# Editing a nanobody against phosphoribosylglycinamide formyltransferase

The target is bacterial phosphoribosylglycinamide formyltransferase.

Target sequence: MIFLMEREIKLETDNLASQIKYLAALDGFTVTKVKEKVNKKYQKTDSNRNLSNKFRNKTLRVSELVELLDILDYDIYIHKR

Starting nanobody, numbered sequentially along the chain: QVQLQESGGGLVQAGGSLRLSCAASGRTISDFIMGWYRQAPGKEREFVATIGWGDVTNYADSVKGRFTISRDNAKNTVYLQMNSLKPEDTAVYYCAALDPRDLESLDDDELIMGYWGQGTQVTVSS

Structure prediction before any mutation:
């Protein structure tokens, strides 16, 4: 169970697709809808199928992740352990 | 399997309040994402509110400040408190649930809730 103080989430390489889908679900979006909003805001033309393949193949770029999370109203922070 | 049953809908005057309930059976919903969606005639089903782990909530912009989602894990029930109701809130309201264990298999282009109730009508008169 995730303890959410100030809504922080530890991103995990083996679980990233599910984590993004979870955040989209909390906002009532599909992943497709989130990608549509990214494309509109960042003037991109990528298909939604490309996003699904990137999740499966673990080839999502960090810039793409930042854009998806921006649509979901999340920032990325780096914390030294 | 999870079965969801909504109740509490009805006719109310603008400015009034209603509380919707969604009783879940078959499985405990404490670790599910639970939500409310609505569909007005001739329109697509739209998101209203969700509640997830740690009782983190999210709301559609059109209902923020007026609607509150909550749950009672002891009763396996989710609620939607609707205050300051407007005629544009008129719709069939659906309770929905997502088991987080299903997220890996979920299609990208569907509403991602895996379980849906039958709906309850809310009608707000002007």
């Amino acid at each position: 169970m995730i303890f959410l103080m100030e809504r922080e989430i530890k991103l995990e390489t083996d679980n990233l697709a599910s984590q993004i889908k979870y955040l989209a679900a909390l906002d009532g979006f599909t992943v497709t809808k989130v990608k549509e909003k990214v494309n509109k805001k960042y003037q991109k033309t990528d298909s939604n199928r490309n996003l699904s393949n990137k999740f499966r193949n673990k080839t999502l770029r960090v810039s793409e992740l930042v854009e998806l999370l921006d649509i979901l109203d999340y920032d990325i922070y780096i914390h030294k352990r | 399997q999870v079965q969801l049953q909504e109740s509490g809908g009805g006719l109310v005057q603008a400015g009034g309040s209603l509380r919707l309930s969604c009783a879940a059976s078959g499985r405990t919903i404490s670790d599910f994402i639970m939500g409310w969606y609505r569909q007005a005639p001739g329109k697509e089903r739209e998101f209203v509110a969700t509640i997830g782990w740690g009782d983190v909530t999210n709301y559609a912009d059109s209902v923020k400040g007026r609607f509150t989602i909550s749950r009672d894990n002891a009763k396996n029930t989710v609620y939607l408190q609707m205050n300051s109701l407007k005629p544009e809130d008129t719709a069939v309201y659906y309770c929905a649930a997502l088991d987080p264990r299903d997220l890996e298999s979920l299609d990208d282009d569907e509403l991602i809730m895996g379980y849906w109730g039958q709906g309850t009508q809310v009608t707000v008169s002007s």

All structures and binding effects described here are computed rather than measured.

## Mutant 1

What does L103W/E110S, in the nanobody's CDR3, do to the starting design?

Prediction: The pair is disfavored by the calculation. Binder L103 rests against target S18, K21 and Y22, with a backbone hydrogen bond to K21, while binder E110 only grazes target T30. Tryptophan may be too bulky here, but the mutant cannot be placed reliably and either edit could be responsible. The starting design remains the current lead.

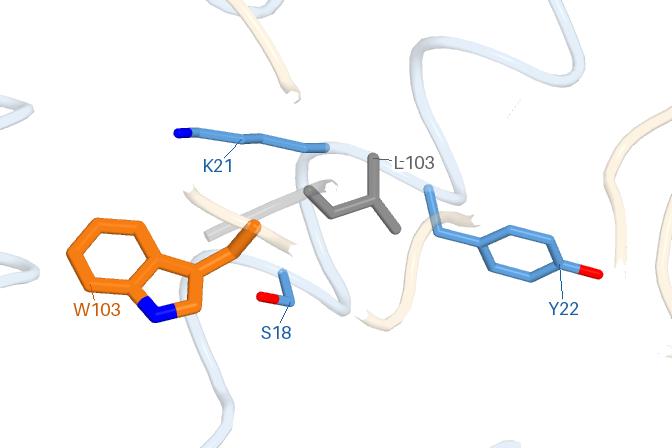
L103W with target S18, K21 and Y22; close-ups show the old side chain in gray, the new in orange and target residues in blue. In every panel, a dashed line is a polar contact in that particular model; the text goes by what most predictions agree on, which may be fewer bonds.

## Mutant 2

How does D108H, also in CDR3, fare?

Prediction: It is predicted to be tolerated, with no clear change, and is not kept. Histidine still packs against and hydrogen-bonds to target S52, but loses aspartate's backbone hydrogen bonds to target V31 and T32. Elsewhere, binder I112 gains target K21 and binder V56 leaves target R7. The negative charge seems dispensable.

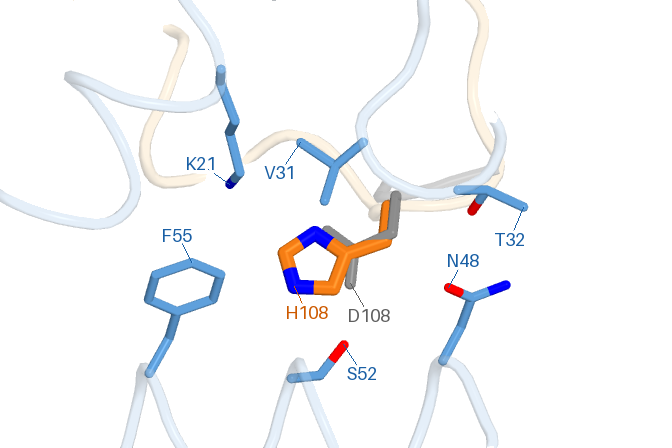
D108H with target V31, T32, S52 and their neighbors.

## Mutant 3

What follows from G52N/D109E, in CDR2 and CDR3?

Prediction: This is a poorer predicted binder than the current lead. Binder G52 lightly touches target Y22 and L26, and binder D109 lies against target T32. Both edits add bulk, but without a dependable model of the new complex the cause is unclear.

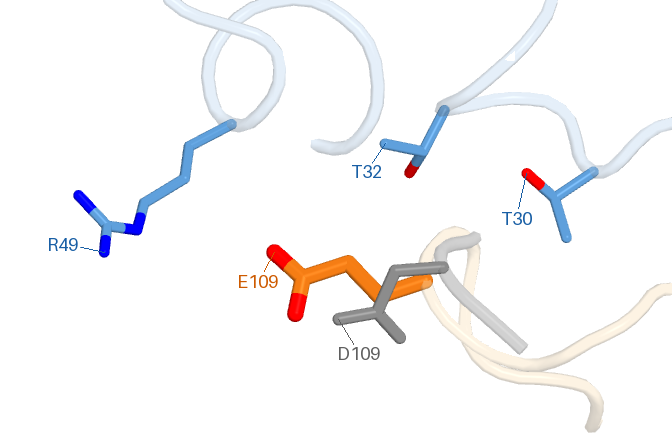
D109E with target T30, T32 and R49.

## Mutant 4

What is the effect of N58R in CDR2?

Prediction: It is expected to enhance affinity and becomes the current lead. Asparagine packs against target L26 and hydrogen-bonds to its backbone. Arginine keeps the packing and trades that bond for a salt bridge with target D27. Its length and positive charge probably suit a hydrophobic residue with an acidic neighbor.

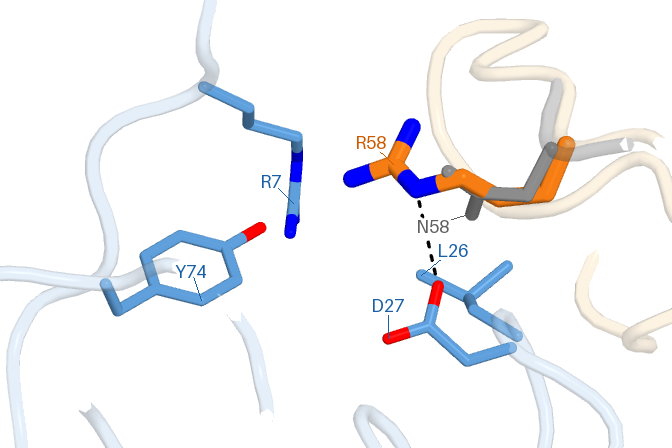
N58R with target R7, L26, D27 and Y74.

## Mutant 5

How does the current lead respond to G52L?

Prediction: The edit is predicted to be highly damaging. No convincing binding arrangement emerges. Even without a side chain, binder G52 brushes target Y22 and L26, so leucine may not fit, or the loop may need glycine's backbone freedom.

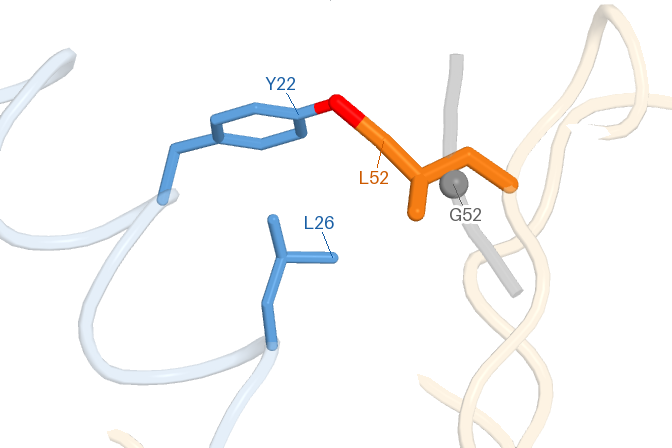
G52L with target Y22 and L26.

## Mutant 6

What happens with T50W/D109Q, in CDR2 and CDR3?

Prediction: The pair is strongly disfavored by the calculation. Binder T50 sits against target L26 and hydrogen-bonds to its backbone, whereas binder D109 now only skims target T30 and T32. The mutant's placement is uncertain. Replacing a small hydrogen-bonding side chain with a large ring is a plausible cause, though the edits are not separated.

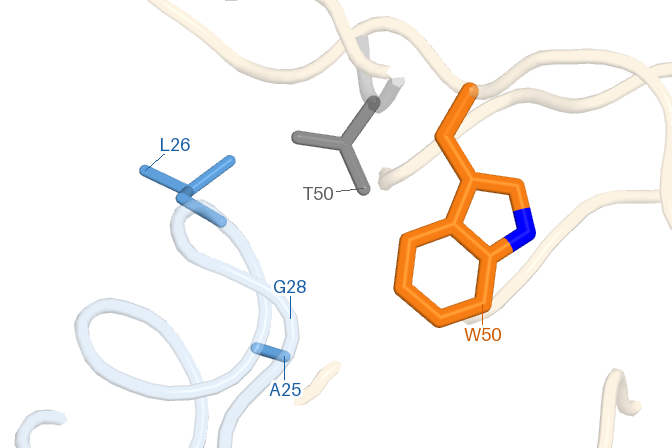
T50W with target A25, L26 and G28.

## Mutant 7

How does shortening two side chains, with V56A/E104D, turn out?

Prediction: It is expected to reduce affinity. Binder position 56 grazes target L26 either way. Binder E104 has only faint contact with target D14, S18 and K21, while D104 hydrogen-bonds to S18, and binder D108 and D109 also gain contacts. These changes do not explain the loss: added contacts need not improve a prediction.

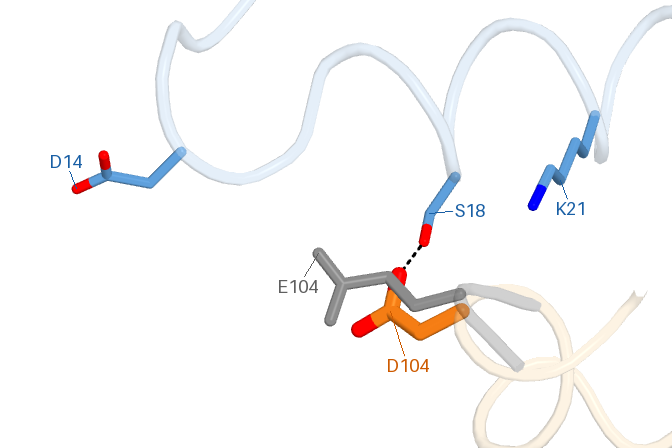
E104D with target D14, S18 and K21.

## Mutant 8

What does I33Y/L106D, in CDR1 and CDR3, bring?

Prediction: This is a much poorer predicted binder. Binder I33 leans on target Y22, and binder L106 just reaches target K21. Tyrosine might crowd the interface, or aspartate might unsettle CDR3, but there is no trustworthy complex to distinguish these ideas.

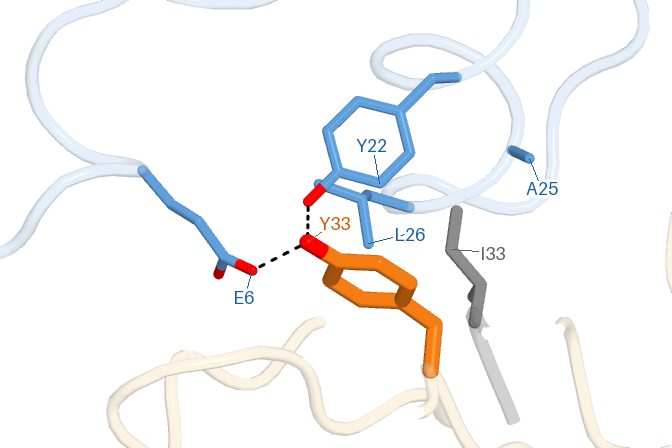
I33Y with target E6, Y22, A25 and L26.

## Mutant 9

What if CDR3 loses one proline and gains another, through P100Y/I112P?

Prediction: The pair is predicted to be advantageous, and both edits join the current lead. Binder P100 has no lasting target contact, whereas Y100 packs against target Y22. Binder I112 covers target A24, A25, F29 and T30, of which P112 retains A25. Binder D108 gains a hydrogen bond to the backbone of target S52, and binder L103 loses its bond to target K21. Aromatic packing or a reshaped loop could account for the gain; neither edit is tested alone.

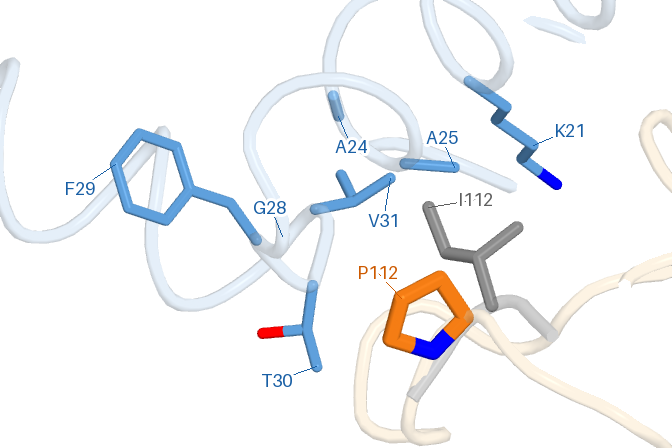
I112P with target A24, A25, F29, T30 and their neighbors.

## Mutant 10

How does R58S compare with the current lead?

Prediction: It is disfavored by the calculation, so arginine stays. Serine still touches target L26, but offers target D27 a hydrogen bond in place of the salt bridge. Both neutral residues tried, asparagine and serine, trail arginine, suggesting that charge pairing matters.

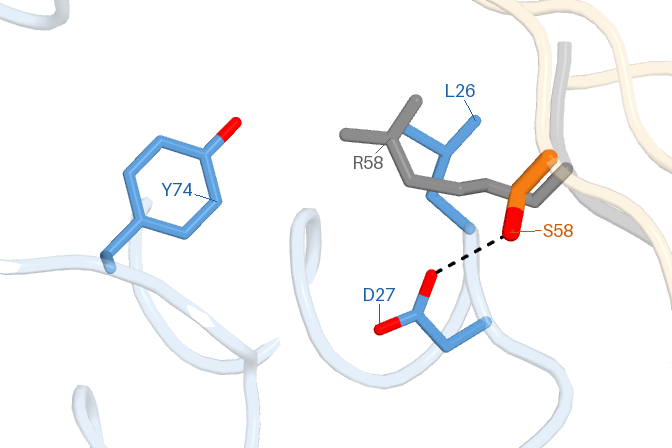
R58S with target L26, D27 and Y74.

## Mutant 11

What comes of I33L/E104P, in CDR1 and CDR3?

Prediction: This is a better predicted binder and becomes the current lead. Binder position 33 shifts from target Y22 to A25 and L26, a nonpolar patch that may suit leucine's shape. Binder P104 only brushes target S18, lacking E104's backbone hydrogen bond to target K21. CDR3 also resettles: binder L106 meets target S52 and binder P112 meets target G28 and F29, while L106 loses its bond to target K21 and binder D108 leaves target V31. This mutant alone cannot apportion the credit.

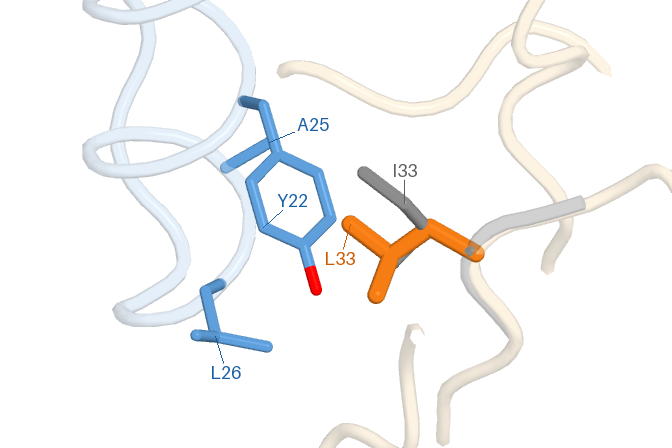
I33L with target Y22, A25 and L26.

## Mutant 12

What does replacing two CDR2 glycines, with G52V/G54N, do?

Prediction: It is expected to reduce affinity sharply. Binder V52 touches target Y22 and L26 as lightly as glycine does, and binder N54 newly grazes target L4. Despite some gains in CDR3, binder W53 loses its backbone hydrogen bond to target Y22, and binder T50 and L103 stop packing against target L26 and K21, respectively. The edits may distort CDR2, consistent with the other losses involving position 52.

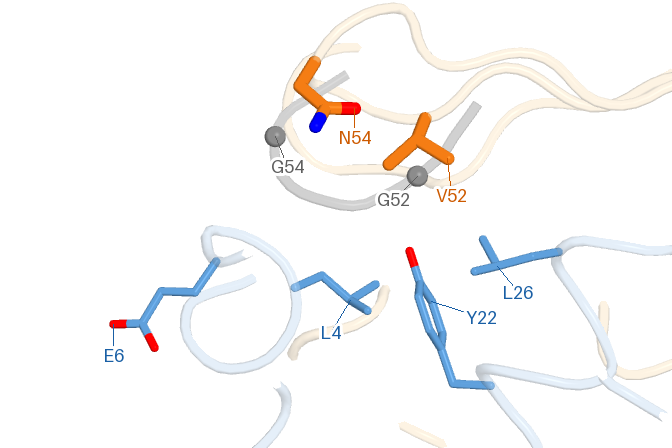
G52V/G54N with target L4, E6, Y22 and L26.

## Mutant 13

How does T50V/D108E fare?

Prediction: The pair is predicted to be severely damaging. The calculation finds no credible bound arrangement. Valine matches threonine's size but lacks the hydroxyl for hydrogen bonding to the backbone of target L26. Binder D108 hardly contacts target T32 in the current lead, so T50V is the likelier cause, though it is not isolated.

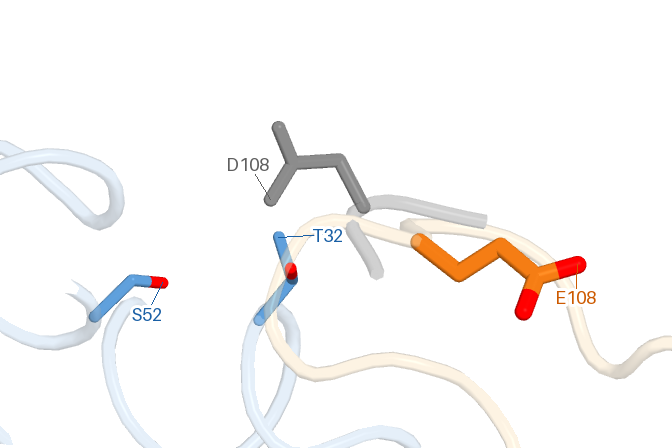
D108E with target T32 and S52.

## Mutant 14

What happens when L33I restores the starting residue, with binder P104 still in place?

Prediction: The reversal is strongly disfavored by the calculation. Isoleucine returns to target Y22 and gives up target A25 and L26. This single edit shows that leucine matters in the current lead, probably because branching farther from the backbone fits that patch better.

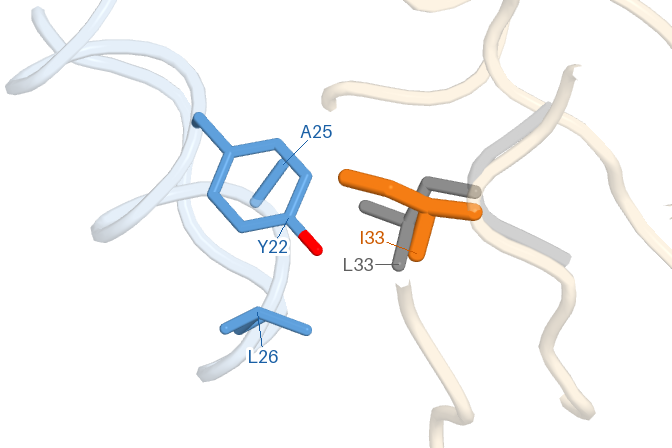
L33I with target Y22, A25 and L26.

## Mutant 15

What is the effect of removing two CDR3 charges with D107I/D108G?

Prediction: Predicted affinity is essentially unchanged, and the edits are not kept. Binder I107 loses aspartate's marginal contacts with target K21 and T32, while binder G108 turns a glancing contact with T32 into a backbone hydrogen bond. Binder L103 and L106 regain backbone bonds to target K21, though L106 leaves target S52. Neither acidic side chain appears essential.

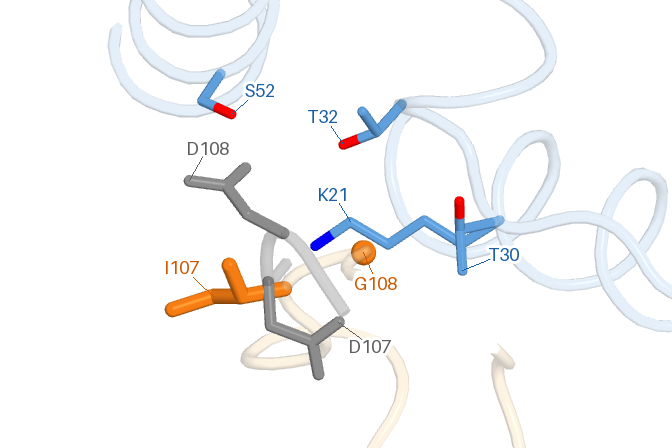
D107I/D108G with target K21, T30, T32 and S52.

## Mutant 16

What does T50I do on its own?

Prediction: It gives a far poorer predicted binder. The mutant has no well-defined position on the target. Isoleucine is larger than threonine, and its side chain cannot hydrogen-bond to the backbone of target L26. Tryptophan, valine and isoleucine all lack the hydroxyl and all appear in large losses, suggesting that this bond is important.

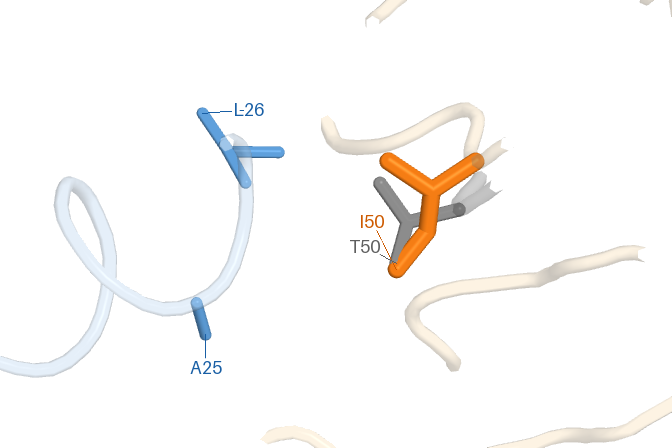
T50I with target A25 and L26.

## Mutant 17

How does D55M/L98V, in CDR2 and CDR3, turn out?

Prediction: The pair is expected to reduce affinity and is dropped. Binder position 55 makes no persistent target contact either way. Binder V98 loses leucine's light touch on target A25, and binder L103 no longer packs against target S18. These small changes leave the cause uncertain, but may reflect altered loop support.

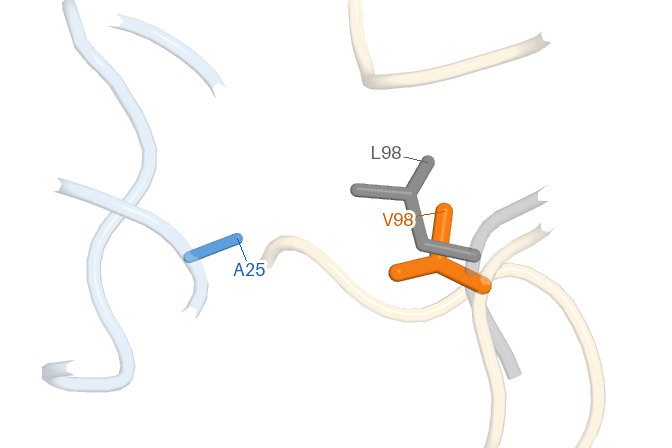
L98V with target A25.

## What this target wants from a binder

The best design carries I33L/N58R/P100Y/E104P/I112P. It is a far better predicted binder than the start, with a confidently modelled interface.

Final sequence: QVQLQESGGGLVQAGGSLRLSCAASGRTISDFLMGWYRQAPGKEREFVATIGWGDVTRYADSVKGRFTISRDNAKNTVYLQMNSLKPEDTAVYYCAALDYRDLPSLDDDELPMGYWGQGTQVTVSS

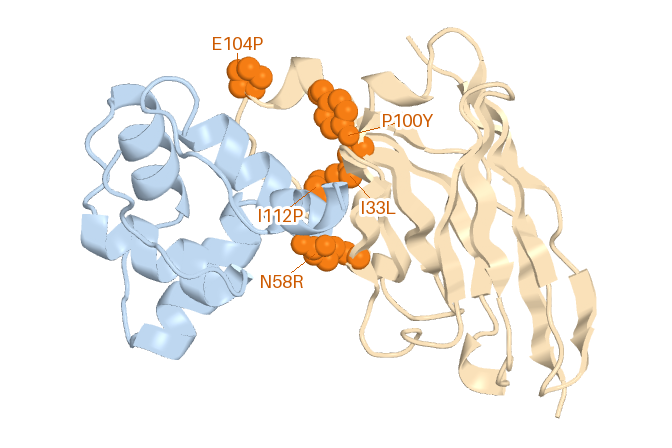
The final complex, with the target in pale blue, the binder in pale orange and side chains that differ from the start as orange spheres.

The predictions favor a close fit around target A25, L26 and D27. The clearest binder preferences are leucine at 33 for nonpolar packing, threonine at 50 for a hydrogen bond to the target backbone, glycine at 52, and arginine at 58 for a salt bridge. In the final model, binder R58 also hydrogen-bonds to target Y74, framework F47 covers target D27 and G28, and the backbone of binder W53 bonds to target Y22.

In CDR3, the favored design sets aromatic Y100 against target Y22 and P112 against target A25 and G28 to T30, two edits supported only as a pair. Binder leucines 103 and 106 both pack against target K21, which also bonds to the loop's backbone. Binder positions 107 and 108 appear more permissive.

The predictions argue against adding a side chain at binder position 52, losing the hydroxyl at 50, removing the positive charge at 58 or returning to isoleucine at 33. Large aromatics at 33 or 103 and aspartate at 106 also look unpromising, though each is seen only alongside another edit.